# Shaping a nanobody against a HEPN domain-containing protein

The target is a HEPN domain-containing protein from Synechococcales.

Target sequence: MQGQGFHAQACYLAAQAAEKALKALVVATGVTPPHSHSLERLMELLDRQGLNVEPLRELRLKALTRMSSQTRYPQGDEAPADLFDAHDSEPALETATSVVGLATALLAG

Starting nanobody, numbered sequentially along the chain: QVQLQESGGGLVQPGGSLRLSCAASGSISSYNLLGWYRQPPGKQREWVATILSDGGTYYADSVKGRFAISRDNAKNTVYLQMNDLKPEDTAVYYCNAQTRRYNSWGQGTQVTVSS

Here is the predicted structure of the unmutated complex.
Amino acid sequence: MQGQGFHAQACYLAAQAAEKALKALVVATGVTPPHSHSLERLMELLDRQGLNVEPLRELRLKALTRMSSQTRYPQGDEAPADLFDAHDSEPALETATSVVGLATALLAG
Amino acid sequence: QVQLQESGGGLVQPGGSLRLSCAASGSISSYNLLGWYRQPPGKQREWVATILSDGGTYYADSVKGRFAISRDNAKNTVYLQMNDLKPEDTAVYYCNAQTRRYNSWGQGTQVTVSS
């Protein structure tokens, strides 16, 4: 019986993939990545290194960062499976796919 | 670094279409991200669309389904097909080419959507 926690797990994995991709790009610019799960902070660091991060600013990075926090550090007594559905997981996967694709393209250069 | 020149802007009625072109002075295949940005009157420049060297495309939510970015590596040209244009699409449109180390901008082309 799949489905229990599917959307929460999808959101967590999406946020984790995006975070890893941005950290890899930070490393490629010659900077030690911070211990941060905030995609916005990683994006701001890349901006300071001279990359055009405007495509990343249009993506819903705050929502994805919040989902990573909520799946790791649940608010109150609710289980992560009860906090997320397809309206959360579909945009999260779309955002993460975009972040990974953009970061990967810049890493190749 | 490449030099970029946009063309194809103009005045169009709401619901109309325009195709923007961005001619590069050299090979665009050596740039990882090619994109279009726009600056509406009195506002900051905002991202519109990006096309990667492998052909992948990404769009701002405000233009999804209406705009299509494409590229022709043989002609060193990037295109933006704009359909179902709205007054809020009025802006100067800029072409951008980016690698990790280089970031080149065009001079811009004006698009005005007005009845």
């Amino acid at each position: 019986m799949q489905g229990q926690g599917f959307h929460a797990q999808a959101c967590y994995l999406a946020a984790q993939a995006a975070e890893k991709a941005l950290k890899a790009l930070v490393v490629a610019t010659g900077v030690t990545p911070p211990h941060s799960h905030s995609l916005e902070r990683l994006m701001e660091l890349l901006d300071r290194q001279g990359l055009n991060v405007e495509p990343l600013r249009e993506l819903r990075l705050k929502a994805l960062t919040r989902m990573s926090s909520q799946t790791r550090y649940p608010q109150g007594d609710e289980a992560p499976a009860d906090l997320f559905d397809a309206h959360d997981s579909e945009p999260a996967l779309e955002t993460a796919t975009s972040v990974v694709g953009l970061a990967t393209a810049l890493l190749a250069g | 670094q490449v030099q970029l020149q946009e063309s194809g802007g103009g005045l169009v009625q709401p619901g109309g279409s325009l195709r923007l072109s961005c001619a590069a002075s050299g090979s665009i295949s050596s740039y990882n991200l090619l994109g279009w940005y726009r600056q509406p009157p009195g506002k900051q420049r905002e991202w519109v669309a990006t096309i990667l060297s492998d052909g992948g495309t990404y769009y701002a939510d405000s233009v999804k389904g209406r705009f299509a970015i494409s590229r022709d590596n043989a002609k060193n040209t990037v295109y933006l097909q704009m359909n179902d244009l709205k007054p809020e699409d009025t802006a100067v449109y800029y072409c951008n080419a980016q690698t990790r180390r280089y970031n080149s901008w065009g001079q811009g082309t004006q698009v005005t959507v007005s009845s």

Every structure here, and every gain, loss or unchanged outcome, is computed rather than measured.

## The CDR loops against target Asn52 and the Leu102 to Leu106 helical stretch

What happens when the binder's glutamine 98 goes to valine and its threonine 99 to serine? The candidate is a far poorer predicted binder. In the parent sequence, the best design so far, Gln98 of CDR3 hydrogen-bonds to the backbone of target Asn52 and rests against target Asn52 and Leu106, while binder Thr99 only grazes Leu106. Valine has no amide to make that bond, a plausible cost. However, the candidate cannot be placed reliably on the target, and the two substitutions cannot be judged separately.

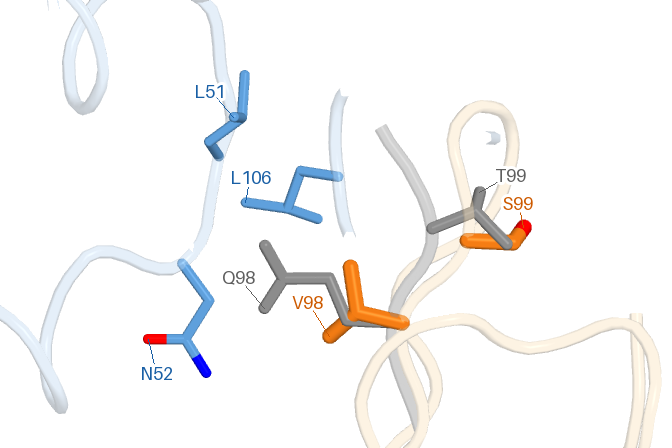
Glutamine 98 to valine and threonine 99 to serine, overlaid on the parent's pose, with old side chains gray, new ones orange, and target Leu51, Asn52 and Leu106 blue. Throughout, dashed lines are the polar contacts of just the one model drawn; the discussion ignores those that don't recur across predictions.

How does changing leucine 52 to tyrosine in CDR2 fare? It is disfavored by the calculation. Binder Leu52 lies against target Ala105, a small nonpolar residue on a helix. The longer, rigid tyrosine may not fit so close to the helix, although the modelled complex is too uncertain to show a clash.

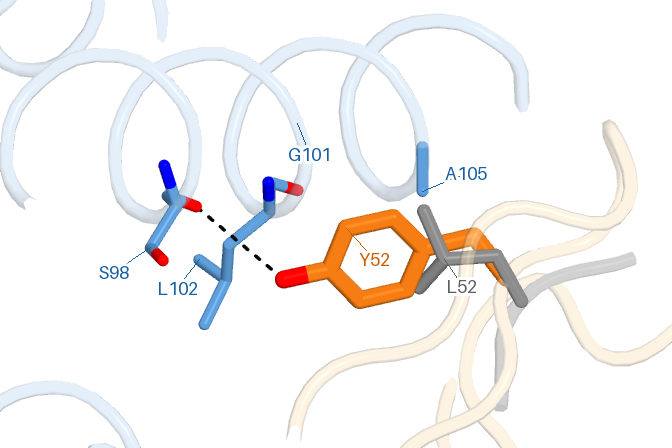
Leucine 52 to tyrosine, beside target Ser98, Gly101, Leu102 and Ala105.

What does leucine 33 to serine do in CDR1? It brings a large predicted loss. Binder Leu33 covers a hydrophobic patch formed by target Leu102, Ala105 and Leu106. No dependable pose emerges with serine, which is probably too short and polar to cover that surface.

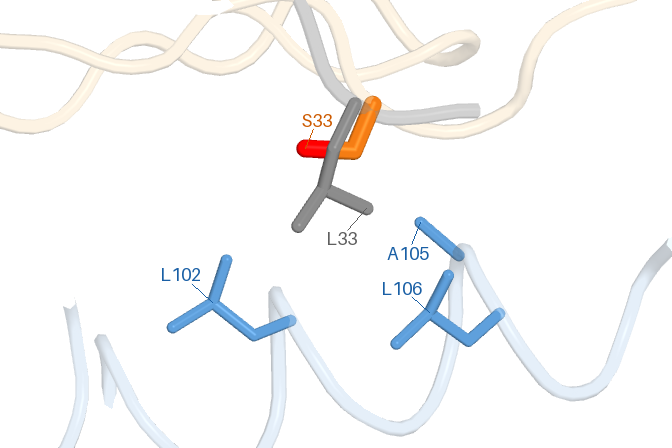
Leucine 33 to serine, facing target Leu102, Ala105 and Leu106.

And what if the binder's substitution is leucine 33 to phenylalanine? This candidate is inferior by the score, though less severely than the serine version. Its position on the target is also unresolved. Since phenylalanine is hydrophobic, the result suggests that the patch under binder Leu33 selects for size and shape as well as nonpolar character.

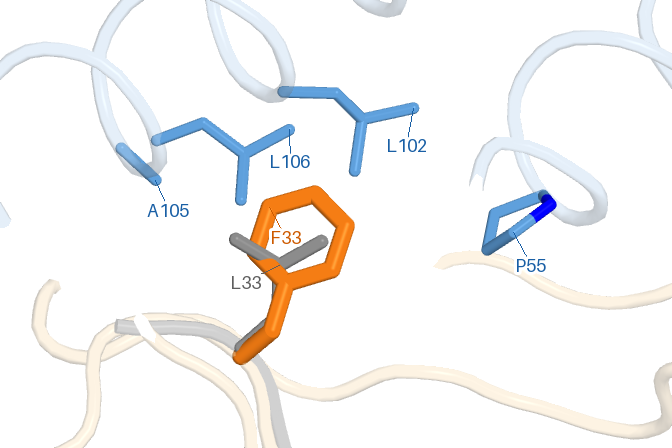
Leucine 33 to phenylalanine, with target Pro55, Leu102, Ala105 and Leu106.

What comes of pairing glutamine 98 to valine with asparagine 103 to histidine in CDR3? The result is a poorer predicted binder. Binder Asn103 has only a marginal contact with target Asn52, whereas binder Gln98 bonds to that residue's backbone. The candidate's own contacts cannot be read with confidence. Both candidates carrying Val98 lose ground, which casts suspicion on the missing glutamine without isolating it.

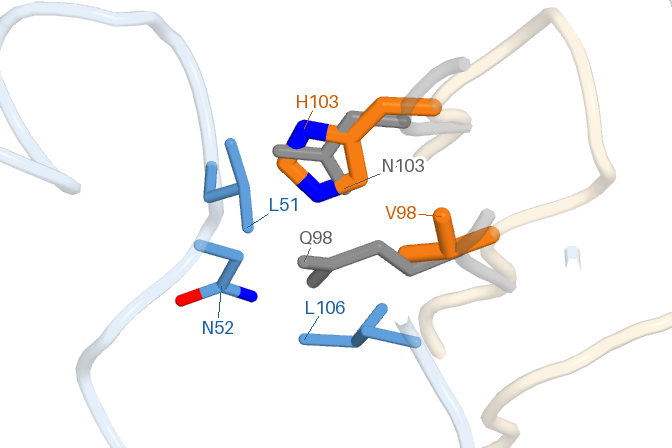
Glutamine 98 to valine and asparagine 103 to histidine, overlaid on the parent's pose near target Leu51, Asn52 and Leu106.

How does CDR1 respond to asparagine 32 to tyrosine? The calculation disfavors it. Binder Asn32 hydrogen-bonds to the backbone of target Ala105 and nestles against Ala105 and Leu106. Tyrosine holds its polar group much farther out and may be unable to reproduce this arrangement, but no trustworthy pose is available to check. The starting nanobody remains the parent sequence.

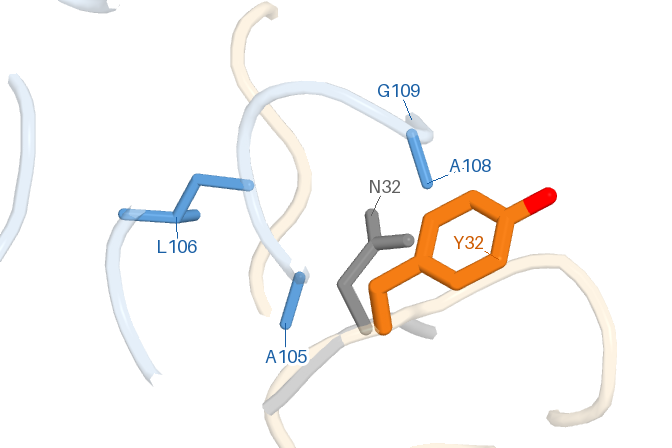
Asparagine 32 to tyrosine, near target Ala105, Leu106, Ala108 and Gly109.

## The helix face around target Ser98 and Leu102

What follows from changing tyrosine 58 to leucine in CDR2? It gives a predicted gain, and Leu58 enters the parent sequence. Leucine touches the same target residues as tyrosine, Ser98 and Leu102, perhaps fitting them more snugly with its branched aliphatic side chain.

Contacts shift elsewhere too. Binder Leu52 reaches target Leu102, and binder Arg100 reaches target Leu25 and Leu106. Meanwhile, binder Leu33 leaves target Ala105, binder Tyr37 leaves target Pro55, and binder Asn96 loses its hydrogen bond to target Asn52. A single substitution seems able to reseat the whole nanobody.

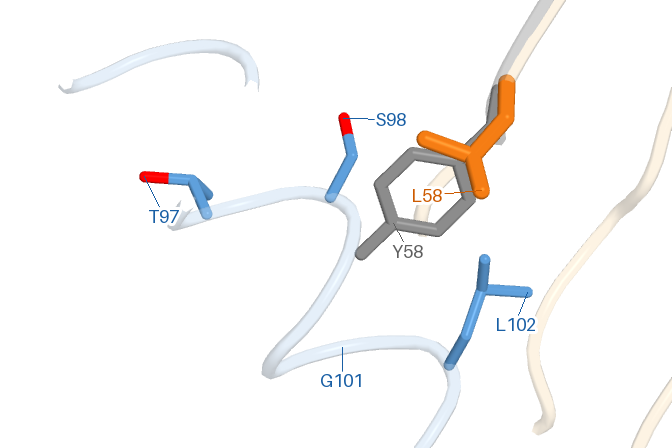
Tyrosine 58 to leucine, against target Thr97, Ser98, Gly101 and Leu102.

Where does leucine 33 to isoleucine leave the binder? Its predicted binding is essentially unchanged, and the parent sequence keeps leucine. Ile33 holds on to target Leu106 but trades Leu102 for Ala105, while binder Asn32 slips off target Leu106. Taken with serine and phenylalanine, this suggests that the patch suits a medium-sized aliphatic side chain, with some freedom in its branching.

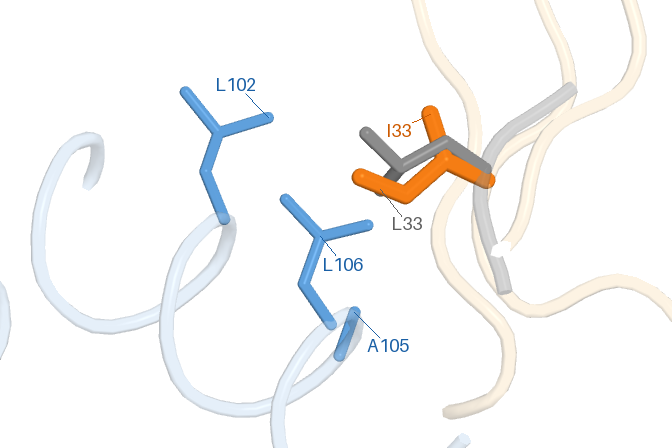
Leucine 33 to isoleucine, with target Leu102, Ala105 and Leu106.

## CDR3 between target Ala28 and the C-terminal residues

What is the effect of arginine 100 to histidine in CDR3? The modelled interface deteriorates. Binder Arg100 lies against target Leu25, Ala28 and Leu106 and hydrogen-bonds to the backbone of Leu106, Leu107 and Gly109. Histidine retains only the Ala28 contact and hydrogen bonding to the Leu106 backbone.

Binder Thr99 picks up target Gly109, but binder Asn32 loses target Leu106, and the salt bridge from binder Lys64 to target Glu94 disappears. Histidine appears to give up arginine's reach with too little in return.

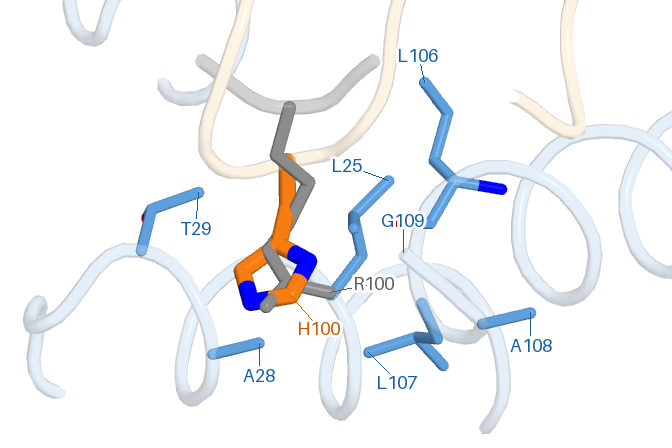
Arginine 100 to histidine, among target Leu25, Ala28, Thr29 and Leu106 through Gly109.

What about arginine 100 to leucine at the same binder position? This candidate is superior by the score and becomes the parent sequence. Leu100 keeps only the contact with target Ala28, giving up all of arginine's hydrogen bonds. Elsewhere in the loop, binder Gln98 and Asn103 form new hydrogen bonds to target Asn52.

A compact nonpolar side chain suits alanine's methyl group and may let CDR3 settle more favorably around target Asn52. A residue can thus lose contacts while the design as a whole improves.

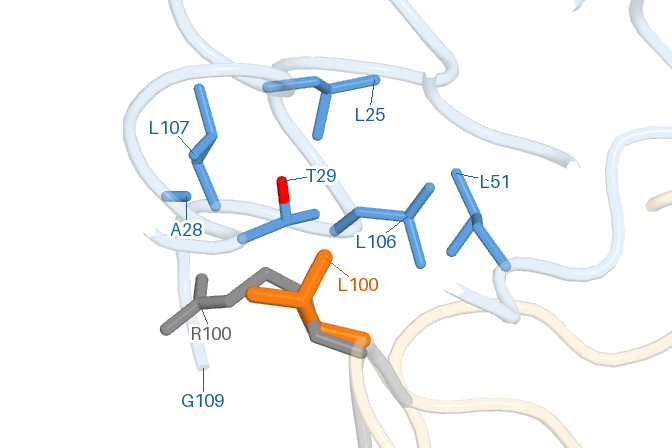
Arginine 100 to leucine, among target Leu25, Ala28, Thr29, Leu51, Leu106, Leu107 and Gly109.

## The helix around target Ala105 and the neighboring Asn52 loop

How does the binder fare with leucine 52 to alanine plus threonine 99 to valine? The pair produces a predicted loss. Binder Leu52 now spans target Gly101, Leu102 and Ala105, whereas alanine scarcely reaches Ala105. Binder position 99 stays peripheral with either side chain.

Binder Leu100 gains target Leu51, and binder Arg101 meets target Thr29 and bonds to its backbone, but binder Gln98 loses its newer bond to target Asn52. Uncovering the helix is a likely cost, though either substitution could contribute.

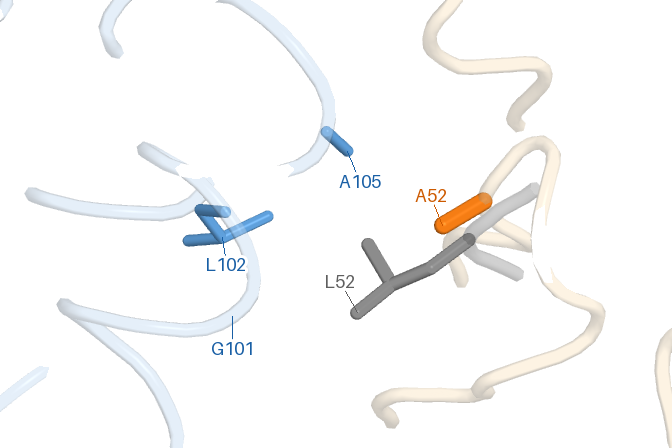
Leucine 52 to alanine, opposite target Gly101, Leu102 and Ala105.

What if asparagine 32 to tyrosine in CDR1 accompanies threonine 50 to isoleucine in CDR2? The modelled interface deteriorates sharply. Tyr32 makes no lasting contact, so the bond to the target Ala105 backbone and the packing around it vanish. Binder Ile50 sits against target Pro55 and Leu102, which threonine only brushes.

Binder Leu100 moves from target Ala28 to Leu106, and binder Gln98 and Asn103 lose their newer bonds to target Asn52. Tyrosine is already disfavored alone on the starting sequence, but isoleucine's own effect is unknown.

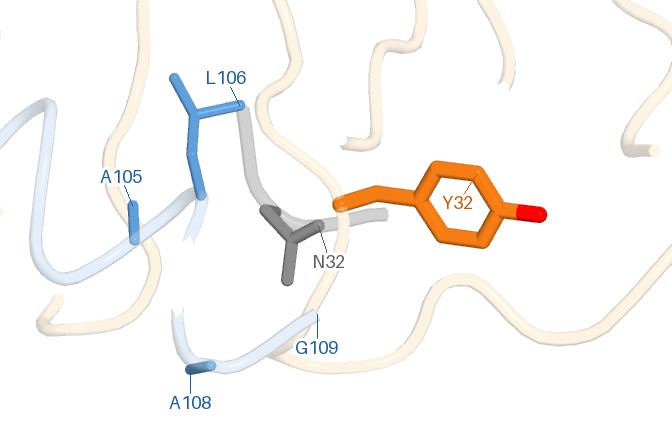
Asparagine 32 to tyrosine, beside target Ala105, Leu106, Ala108 and Gly109.

What does glutamine 98 to tyrosine do in CDR3? It is strongly disfavored by the calculation. In the parent sequence, Gln98 hydrogen-bonds to target Asn52, including its backbone, and lies between that loop residue and target Leu106. With tyrosine, no convincing placement is found. This lone substitution supports what the valine pairs suggest: the site seems to call for glutamine's slender shape and its amide, which can both donate and accept hydrogen bonds.

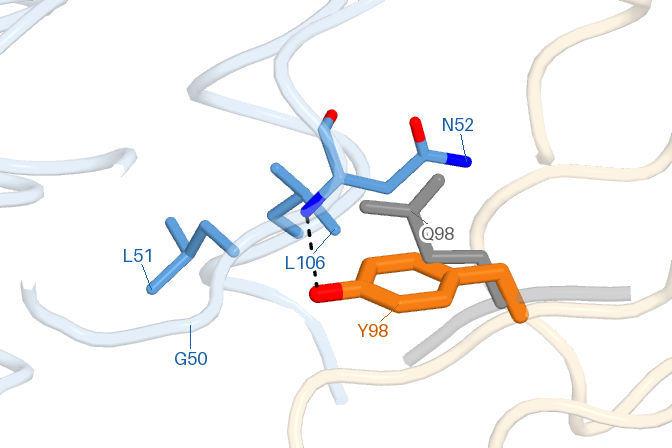
Glutamine 98 to tyrosine, near target Gly50, Leu51, Asn52 and Leu106.

How does leucine 58 to glycine in CDR2 turn out? The candidate is a much poorer predicted binder. With no side chain, Gly58 loses hold of target Ser98 and Leu102, and it may also loosen the binder's backbone. Binder Leu33 regains target Ala105 and binder Asn96 bonds to target Asn52 again, but binder Gln98 loses its newer bond there and binder Asn103 disengages. Packing at position 58 may therefore help position distant parts of the binder.

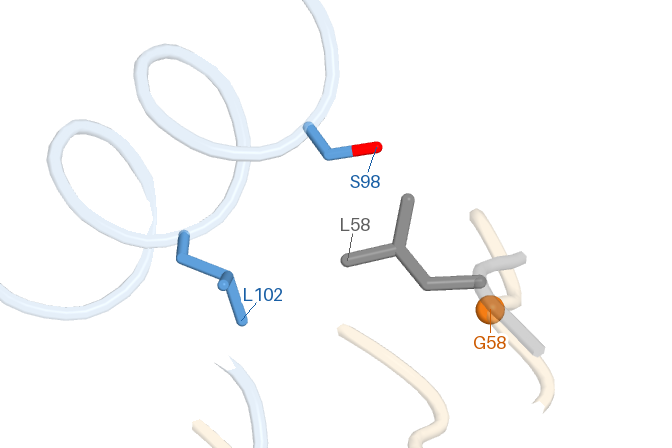
Leucine 58 to glycine, across from target Ser98 and Leu102.

What results from asparagine 32 to lysine in CDR1? It is inferior by the score. Lys32 still lies against target Ala105 and Leu106 but lacks the hydrogen bond to the Ala105 backbone, probably because its donor group sits too far out. Around target Asn52, binder Asn96 gains a bond, while binder Gln98 loses its newer one and binder Asn103 lets go. Packing alone seems insufficient at position 32.

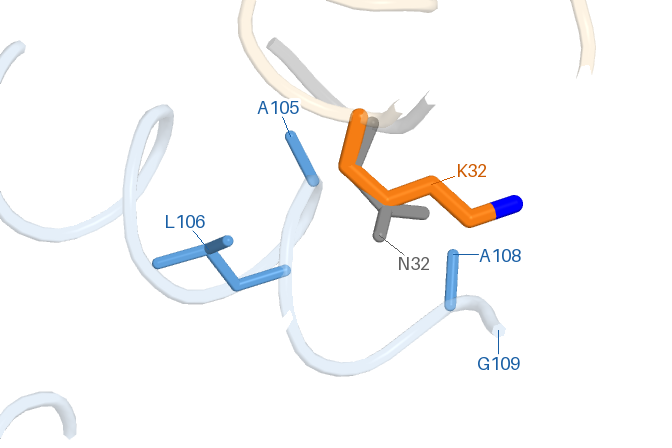
Asparagine 32 to lysine, with target Ala105, Leu106, Ala108 and Gly109.

And what of asparagine 32 to serine in CDR1, together with aspartate 54 to asparagine in CDR2? The candidate is a better predicted binder, and both substitutions join the parent sequence. Ser32 preserves the bond to the target Ala105 backbone and the contacts with Ala105 and Leu106. Binder position 54 has no persistent contact before or after.

The contacts do not explain the gain. A smaller donor may fit the helix end more easily, or removing a negative charge may help, but neither substitution is tested alone.

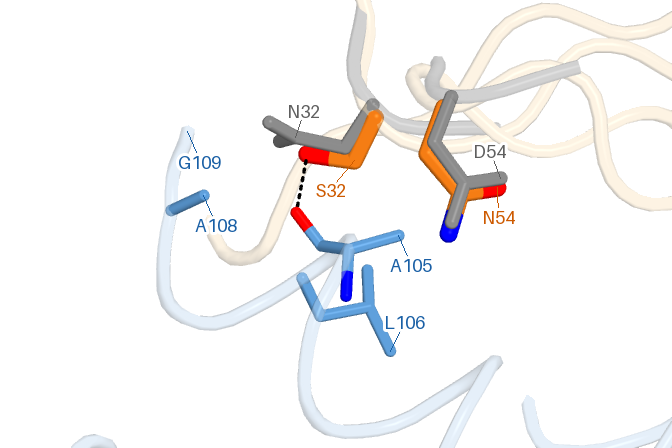
Asparagine 32 to serine and aspartate 54 to asparagine, with target Ala105, Leu106, Ala108 and Gly109.

## The flanks at target Ala28 and Ser98

What does CDR3 make of leucine 100 to tryptophan? The outcome is a predicted loss, so leucine stays. Trp100 rests on target Thr29 in place of Ala28, suggesting that the large ring cannot occupy leucine's spot. Together with arginine and histidine, it points to a preference for a moderate aliphatic side chain.

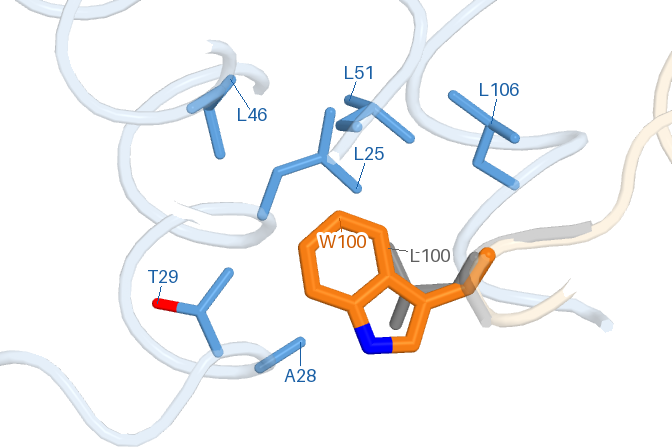
Leucine 100 to tryptophan, among target Leu25, Ala28, Thr29, Leu46, Leu51 and Leu106.

What happens on returning the binder's leucine 58 to tyrosine? The reversal is disfavored by the calculation. Tyrosine still meets target Ser98 and Leu102, but binder Leu52 loses target Leu102, and binder Gln98 and Asn103 lose their newer bonds to target Asn52. Leucine is thus preferred in both sequence backgrounds, possibly because it lets other residues approach the target more closely.

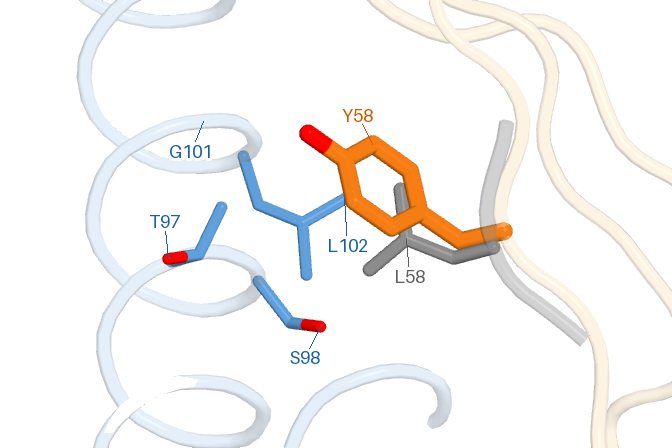
Leucine 58 to tyrosine, against target Thr97, Ser98, Gly101 and Leu102.

## The whole interface

The best design carries asparagine 32 to serine, aspartate 54 to asparagine, tyrosine 58 to leucine and arginine 100 to leucine. It is a far better predicted binder than the starting nanobody, and its interface is modelled with confidence.

Its sequence: QVQLQESGGGLVQPGGSLRLSCAASGSISSYSLLGWYRQPPGKQREWVATILSNGGTLYADSVKGRFAISRDNAKNTVYLQMNDLKPEDTAVYYCNAQTLRYNSWGQGTQVTVSS

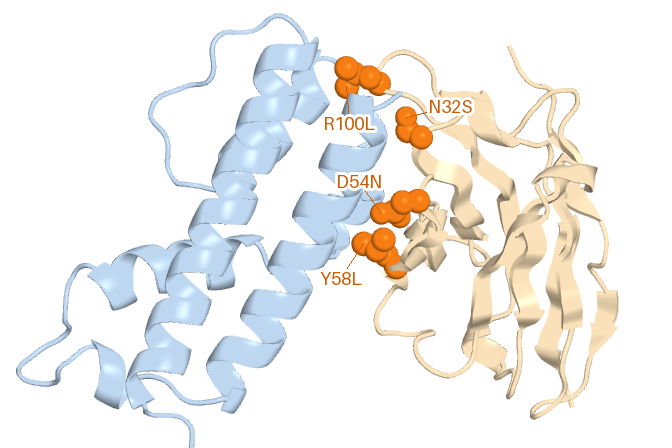
The final complex, with the target pale blue, the binder pale orange and side chains that differ from the start as orange spheres.

The predictions favor medium-sized aliphatic side chains along the target helix from Ser98 to Leu106. Binder Leu58 covers target Ser98 and Leu102, binder Leu52 spans target Gly101, Leu102 and Ala105, and binder Leu33 meets target Leu102 and Leu106, with isoleucine doing about as well there. Leucine is also preferred at binder position 100, against target Ala28.

Around this nonpolar core, they favor polar groups of suitable reach: serine or asparagine at binder position 32 for the target Ala105 backbone, and binder Gln98, accompanied by Asn103, for target Asn52. The framework also takes part, although no candidate tests its contacts. Binder Tyr37 bonds to target Asn52 and touches target Glu54, binder Trp47 lies on target Glu54, Pro55 and Glu58, and binder Lys64 pairs with target Glu94.

In the binder, the predictions argue against aromatic replacements at positions 32, 33, 52, 58, 98 and 100, and against long, charged side chains at 32 and 100. They also disfavor very small residues at 33 and 58, and probably at 52, where the target's helix appears to need covering.